Student: The target is the HTH HARE-type domain-containing protein from Nocardioides, possibly just one domain of it: MPMPPPNPTTDGRSDPQTRHEVQQVVRALREEGPAPVTRLEEVLGARFWDDGRFEHAVAVALTEGLVRRGTDGALASS

The starting nanobody, numbered sequentially along the chain, is: QVQLVESGGGLVQPGGSLRLSCAASGFVFSNVGMSWVRQAPGEGFEWVSSISEGGETSDGDSAKGRFTTSRDDAKNTLYLQMSNLQPEDTGVYYCATSIEIHGILRFFSWGQGTQVTVSS

Computed backbone of the complex, before any changes:
């Protein structure tokens, strides 16, 4: 599904909600160890997050190097 | 300060070839998937192709058989080799960071785009 280009001044990486959600992702992986995305979703209750927020938090964590994705697709704290 | 800068666009005749590049900086390039997305004049965005952090590619209908997507993690660069270009391929081509979760591809950071014009 294509998306419009993001506004450069509102990339969503620096706002407090995004920072909090990223911290939740990283903390969960530190506590769980490497885990598949489905396990992380269960631990964080991702189904109750506003649509797209969890995926965005994971993407930000990956782009900042706080999280990595293994060859099996599992996520881990870096 | 994710930065994605596309280049390599231009004017070509039908049947011609172009190679687009996307220079990335400000993030851990090897951790994320990358995608090419295009927009024709007056139309919405169309997904062209993606390449995972592990190097696996997937192509949209417009790209199959004609375009090859690759990445060079050492140079933080994404490439799109386009061949047999047709007027319908005219548009602005954007690179984007992307992630696939449950088979759903989402785009996050975008470049400014590079214009490709296919015209006789």
């Amino acid at each position: 599904m294509p998306m419009p280009p993001p506004n450069p001044t509102t990339d969503g990486r620096s706002d407090p909600q995004t920072r909090h959600e990223v911290q939740q992702v990283v903390r969960a992986l530190r506590e769980e160890g490497p885990a598949p995305v489905t396990r992380l979703e269960e631990v964080l209750g991702a189904r109750f997050w506003d649509d797209g927020r969890f995926e965005h938090a994971v993407a930000v964590a990956l782009t900042e190097g706080l999280v990595r994705r293994g060859t099996d697709g599992a996520l881990a704290s870096s | 300060q994710v930065q994605l800068v596309e280049s390599g666009g231009g004017l070509v005749q039908p049947g011609g070839s172009l190679r687009l590049s996307c220079a990335a900086s400000g993030f851990v390039f090897s951790n994320v998937g990358m995608s090419w997305v295009r927009q024709a004049p007056g139309e919405g965005f169309e997904w062209v192709s993606s390449i995972s952090e592990g190097g696996e590619t997937s192509d949209g209908d417009s790209a199959k058989g004609r375009f090859t997507t690759s990445r060079d993690d050492a140079k933080n660069t994404l490439y799109l080799q386009m061949s047999n270009l047709q007027p319908e391929d005219t548009g602005v081509y954007y690179c984007a960071t992307s992630i696939e979760i449950h088979g759903i591809l989402r785009f996050f950071s975008w470049g400014q785009g590079t214009q490709v014009t296919v015209s006789s």

Tutor: Every structure and outcome here is computed, not measured.

Student: What does H102Q do in the nanobody's CDR3?

Tutor: H102 rests against target E41 and hydrogen-bonds to it. The substitution is predicted to impair binding, and no reliable pose emerges. Glutamine can also donate hydrogen bonds, so the ring's shape may matter.

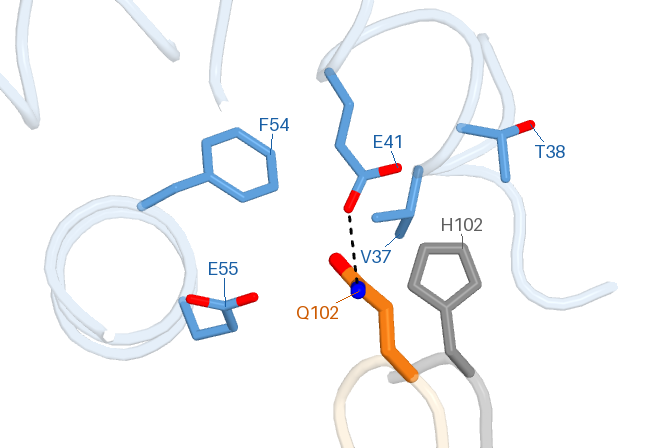
H102Q is shown near target E41, with the old side chain gray, the new one orange and target residues blue. Dashes in these pictures mark polar contacts in a single prediction; the discussion ignores those that don't recur across predictions.

Student: And E53D, in CDR2?

Tutor: Binder E53 only grazes target R69. Predicted affinity is about level with the start, which remains the running best. D53 forms a salt bridge with R69, but binder E100 loses its backbone hydrogen bond to that arginine, so the changes may cancel.

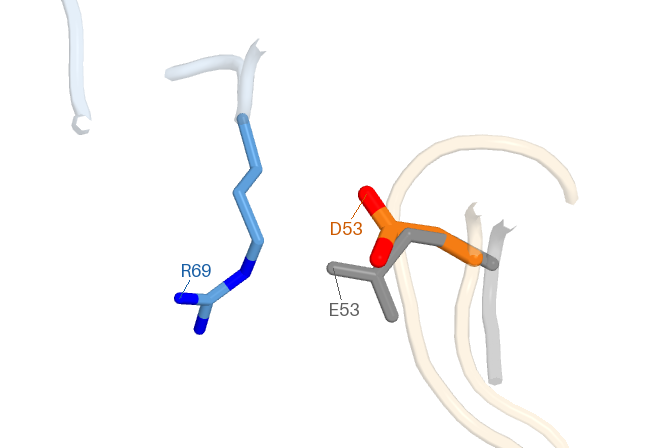
E53D is shown with target R69.

Student: What about I99V+R106Y, both in CDR3?

Tutor: I99 lies against target V58, A59 and L62, and R106 against target E55. The pair is computed to be neutral and is not kept. The smaller valine holds A59 and L62 but loses V58, while tyrosine still meets E55. Their separate effects are unknown.

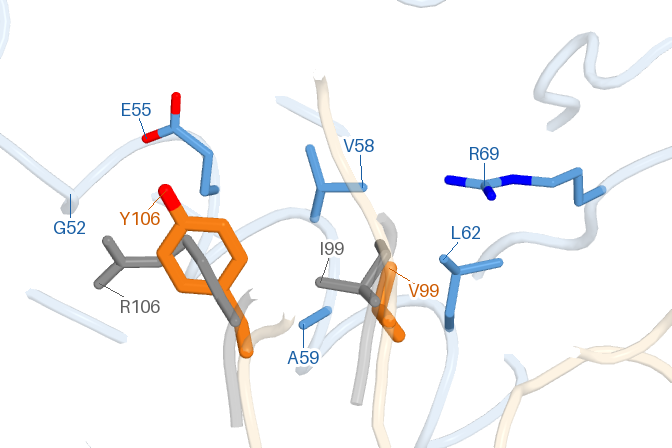
I99V+R106Y is shown with target E55, V58, A59 and L62.

Student: How does F108W+S109A fare in the same loop?

Tutor: F108 sits on target E55, H56 and A59, while S109 has no steady partner. Predicted affinity falls, and the binder's placement becomes uncertain. Tryptophan may be too bulky, though this round cannot separate it from the alanine.

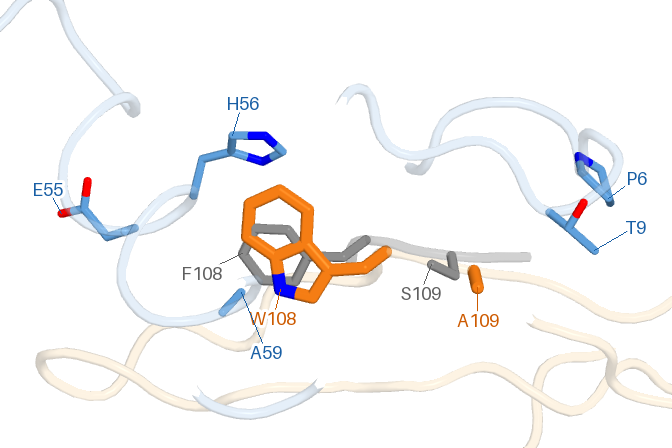
F108W+S109A is shown near target E55, H56 and A59.

Student: What happens with N31L, in CDR1?

Tutor: N31 touches target L62 and hydrogen-bonds to the backbone of L62 and V67. The substitution is expected to hurt, leaving no dependable pose. Leucine's side chain cannot make those bonds, which probably explains it.

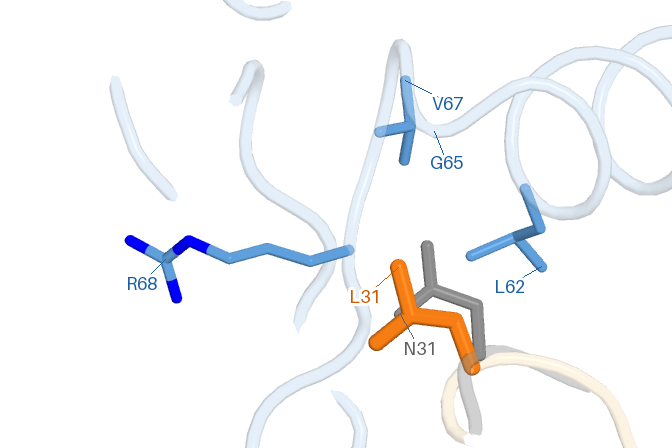
N31L, laid onto the earlier design's pose, is shown with target L62, G65, V67 and R68.

Student: And F108L by itself?

Tutor: It removes the ring resting on target E55, H56 and A59. This is computed to be unfavorable, with no convincing arrangement of the complex. Leucine is still hydrophobic, but may not cover the helix as a flat ring does.

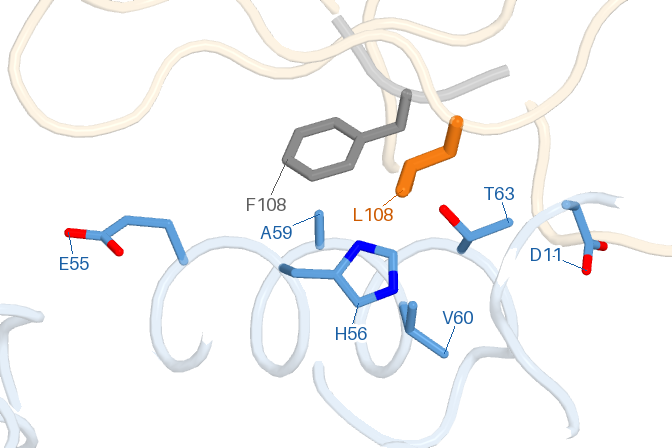
F108L is shown near target E55, H56 and A59.

Student: What does E53R do?

Tutor: It reverses the charge of the binder residue that brushes target R69. Predicted affinity drops, and the pose is unresolved. Repulsion between the arginines is plausible, since either acidic residue is tolerated here.

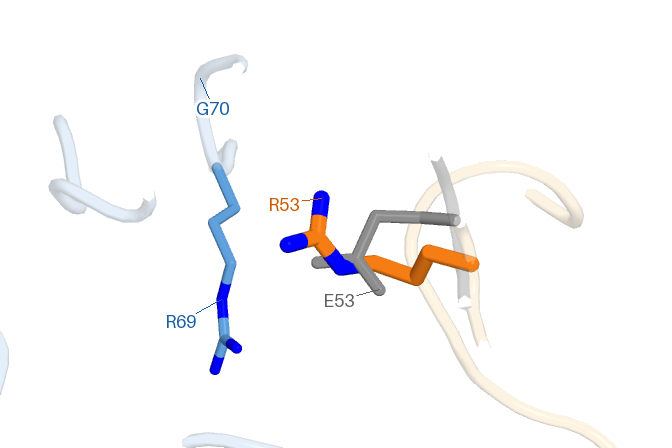
E53R is shown near target R69 and G70.

Student: What about F27L, in CDR1?

Tutor: F27 leans on target T63. The substitution is predicted to improve binding and gives a new running best. L27 only skims T63. Elsewhere, binder E53 gains a salt bridge with target R69, while E100 loses its bond to R69 and binder V2 leaves target R13. Similar shifts accompany the neutral E53D, so the contacts don't explain the gain.

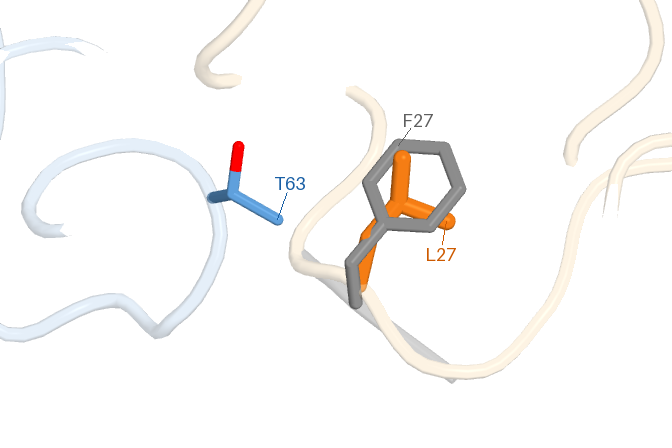
F27L is shown with target T63.

Student: With L27 in place, how does F108V fare?

Tutor: Again the ring on target E55, H56 and A59 is replaced. Predicted affinity falls sharply, and no trustworthy pose remains. Valine is smaller than leucine and probably leaves more of that surface uncovered.

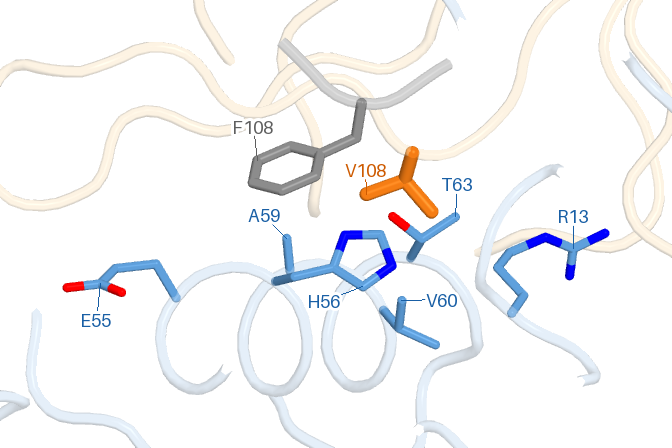
F108V is shown near target E55, H56 and A59.

Student: And I99L?

Tutor: In the running best, I99 touches only target V58. Predicted affinity rises substantially, so L99 is carried forward. It reaches both V58 and A59, and binder E100 regains its backbone bond to target R69, although the E53 salt bridge goes. Leucine branches farther from the backbone than isoleucine, which may suit this nonpolar patch.

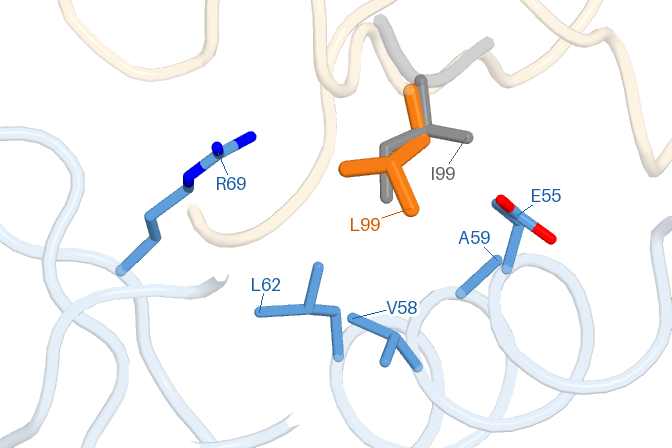
I99L is shown with target V58, A59, L62 and R69.

Student: What does L99E do there?

Tutor: It replaces the leucine on target V58 and A59 with an acid. That is computed to be strongly unfavorable, and the complex has no clear pose. Burying a charge against nonpolar side chains is probably costly.

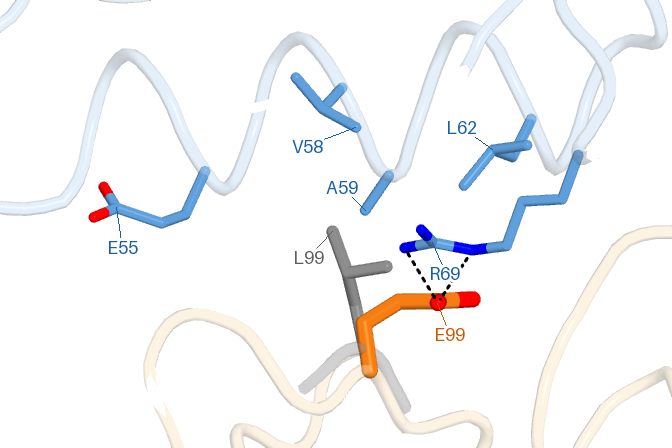
L99E is shown near target E55, V58, A59 and L62.

Student: How about V32I+S109D?

Tutor: V32, in CDR1, contacts target L62 and T63, and S109 still lacks a steady partner. Together they are expected to help, and both enter the running best. I32 additionally reaches target A59, and D109 forms a salt bridge with target R13. Binder L27 and V28 settle against T63, and binder R106 pairs with target E55. Fuller packing and charge pairing could each contribute, but neither substitution is isolated.

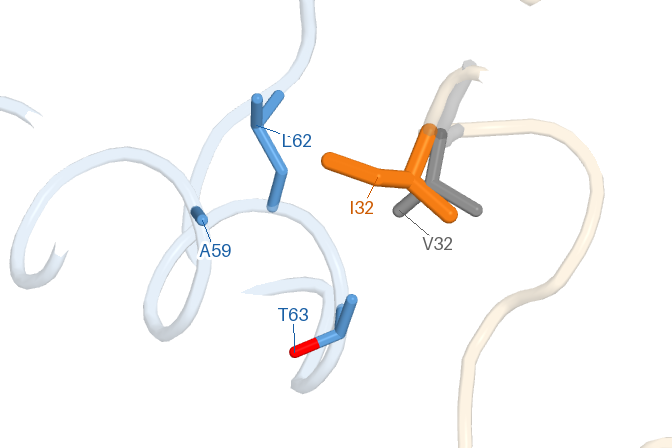
V32I is shown with target A59, L62 and T63.

Student: What happens with I32T+I101D?

Tutor: I32 covers target A59, L62 and T63, while I101, in CDR3, touches target V37 and E55. The pair is predicted to impair binding severely, with no credible pose. Threonine offers less nonpolar surface, and aspartate may be repelled by E55. Either could be responsible.

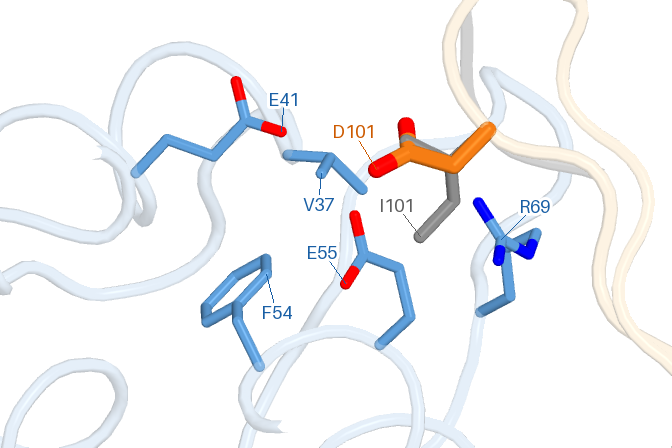
I101D is shown near target V37, E41 and E55.

Student: And L99Y?

Tutor: L99 now spans target V58, A59 and L62. Predicted affinity falls a long way. Tyrosine keeps V58 and L62 but misses A59, while binder V28 loses target G65 and the R106 bridge to target E55 breaks. The larger ring may fit poorly and displace neighboring contacts.

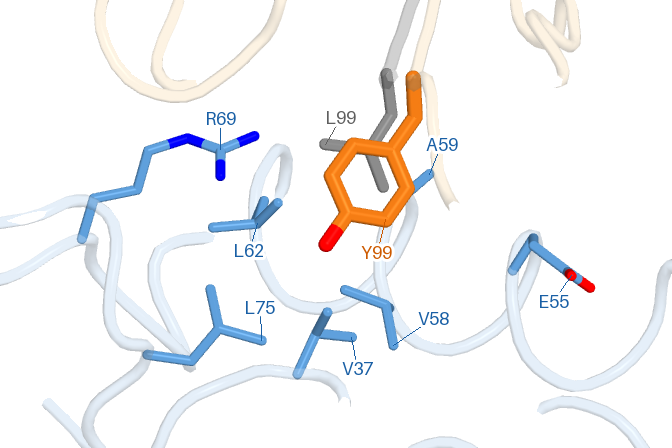
L99Y is shown with target V58, A59 and L62.

Student: What about F107I, in CDR3?

Tutor: F107 touches target P2, near the N-terminus. Predicted binding is essentially unchanged, so F107 stays. Isoleucine meets target M3 and P4 instead, binder W47 and L105 pick up target M1, and binder F45 loses P4. This tail seems able to rearrange around either side chain.

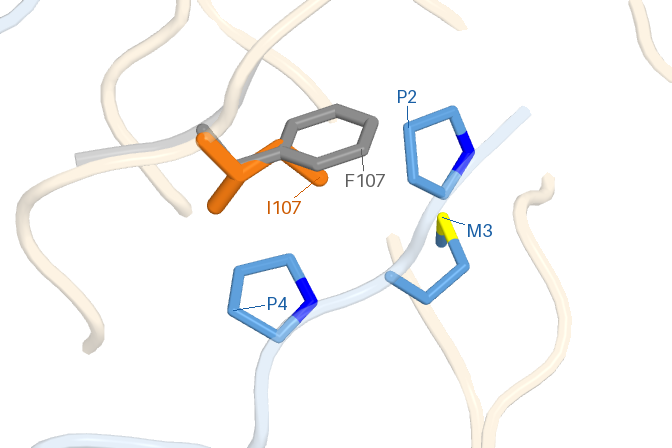
F107I is shown with target P2, M3 and P4.

Student: How does R106H fare?

Tutor: R106 lies against target E55 and makes salt bridges with it and target D51. The computed effect is negligible, and the running best stands. Histidine still touches E55 but makes neither bridge, suggesting that those bridges add little net benefit.

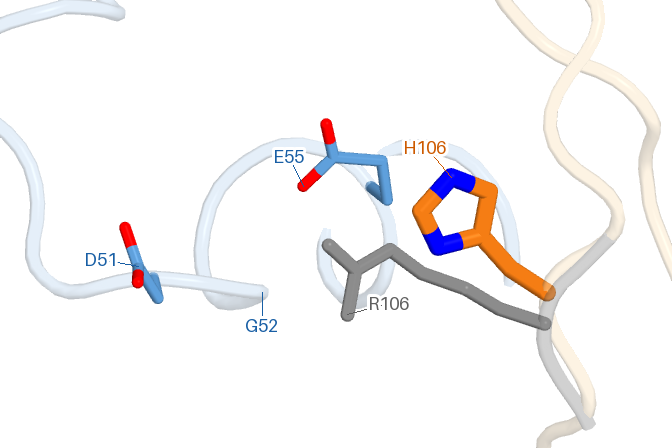
R106H is shown with target D51, G52 and E55.

Student: And L99A+D109E?

Tutor: L99 rests on target V58, A59 and L62, and D109 pairs with target R13. The combination is expected to hurt badly, and no firm pose is found. Alanine probably leaves the patch underfilled, though the longer acid at 109 could also contribute.

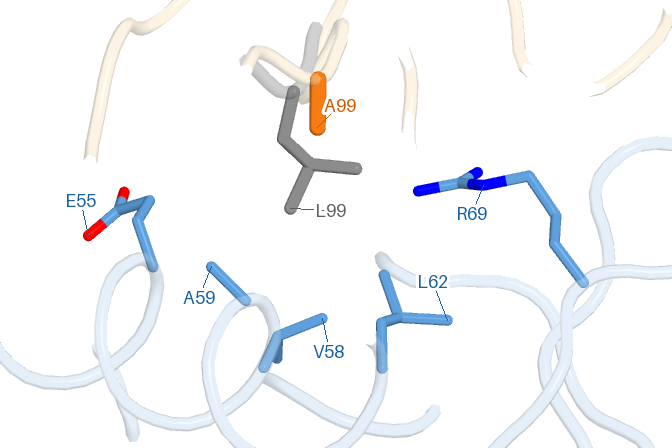
L99A is shown near target V58, A59 and L62.

Student: Which design is best overall?

Tutor: The one carrying F27L+V32I+I99L+S109D has a confidently modelled interface and far higher predicted affinity than the start. Its sequence is: QVQLVESGGGLVQPGGSLRLSCAASGLVFSNIGMSWVRQAPGEGFEWVSSISEGGETSDGDSAKGRFTTSRDDAKNTLYLQMSNLQPEDTGVYYCATSLEIHGILRFFDWGQGTQVTVSS

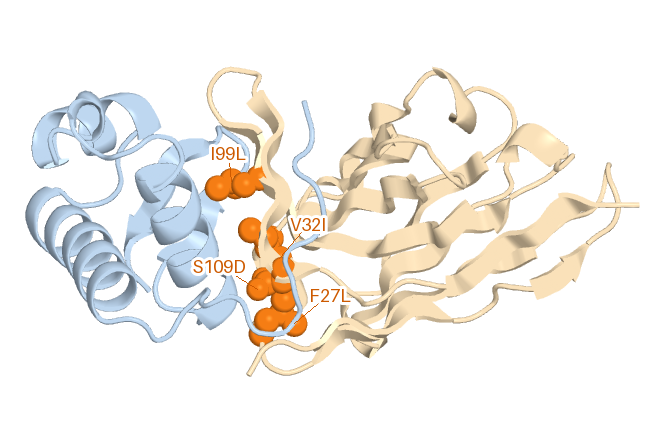
The final complex is shown with the target pale blue, the binder pale orange and the side chains that differ from the start as orange spheres.

Student: What does this target want from a binder?

Tutor: The predictions favor well-fitted nonpolar side chains along the target helix from E55 to T63: leucine at binder position 99, phenylalanine at 108 and leucine at 27, with isoleucines at 32 and 101 supported only by paired substitutions.

Around that core, they favor N31 bonding to the target backbone and H102 bonding to target E41. D109 facing target R13 may help, though its benefit is seen only alongside I32. Positions 106 and 107 look more tolerant.

They disfavor an acid or a bulky ring at 99, smaller aliphatic residues at 108, leucine at 31, glutamine at 102 and arginine at 53, near target R69. An extra salt bridge is no guarantee of higher predicted affinity.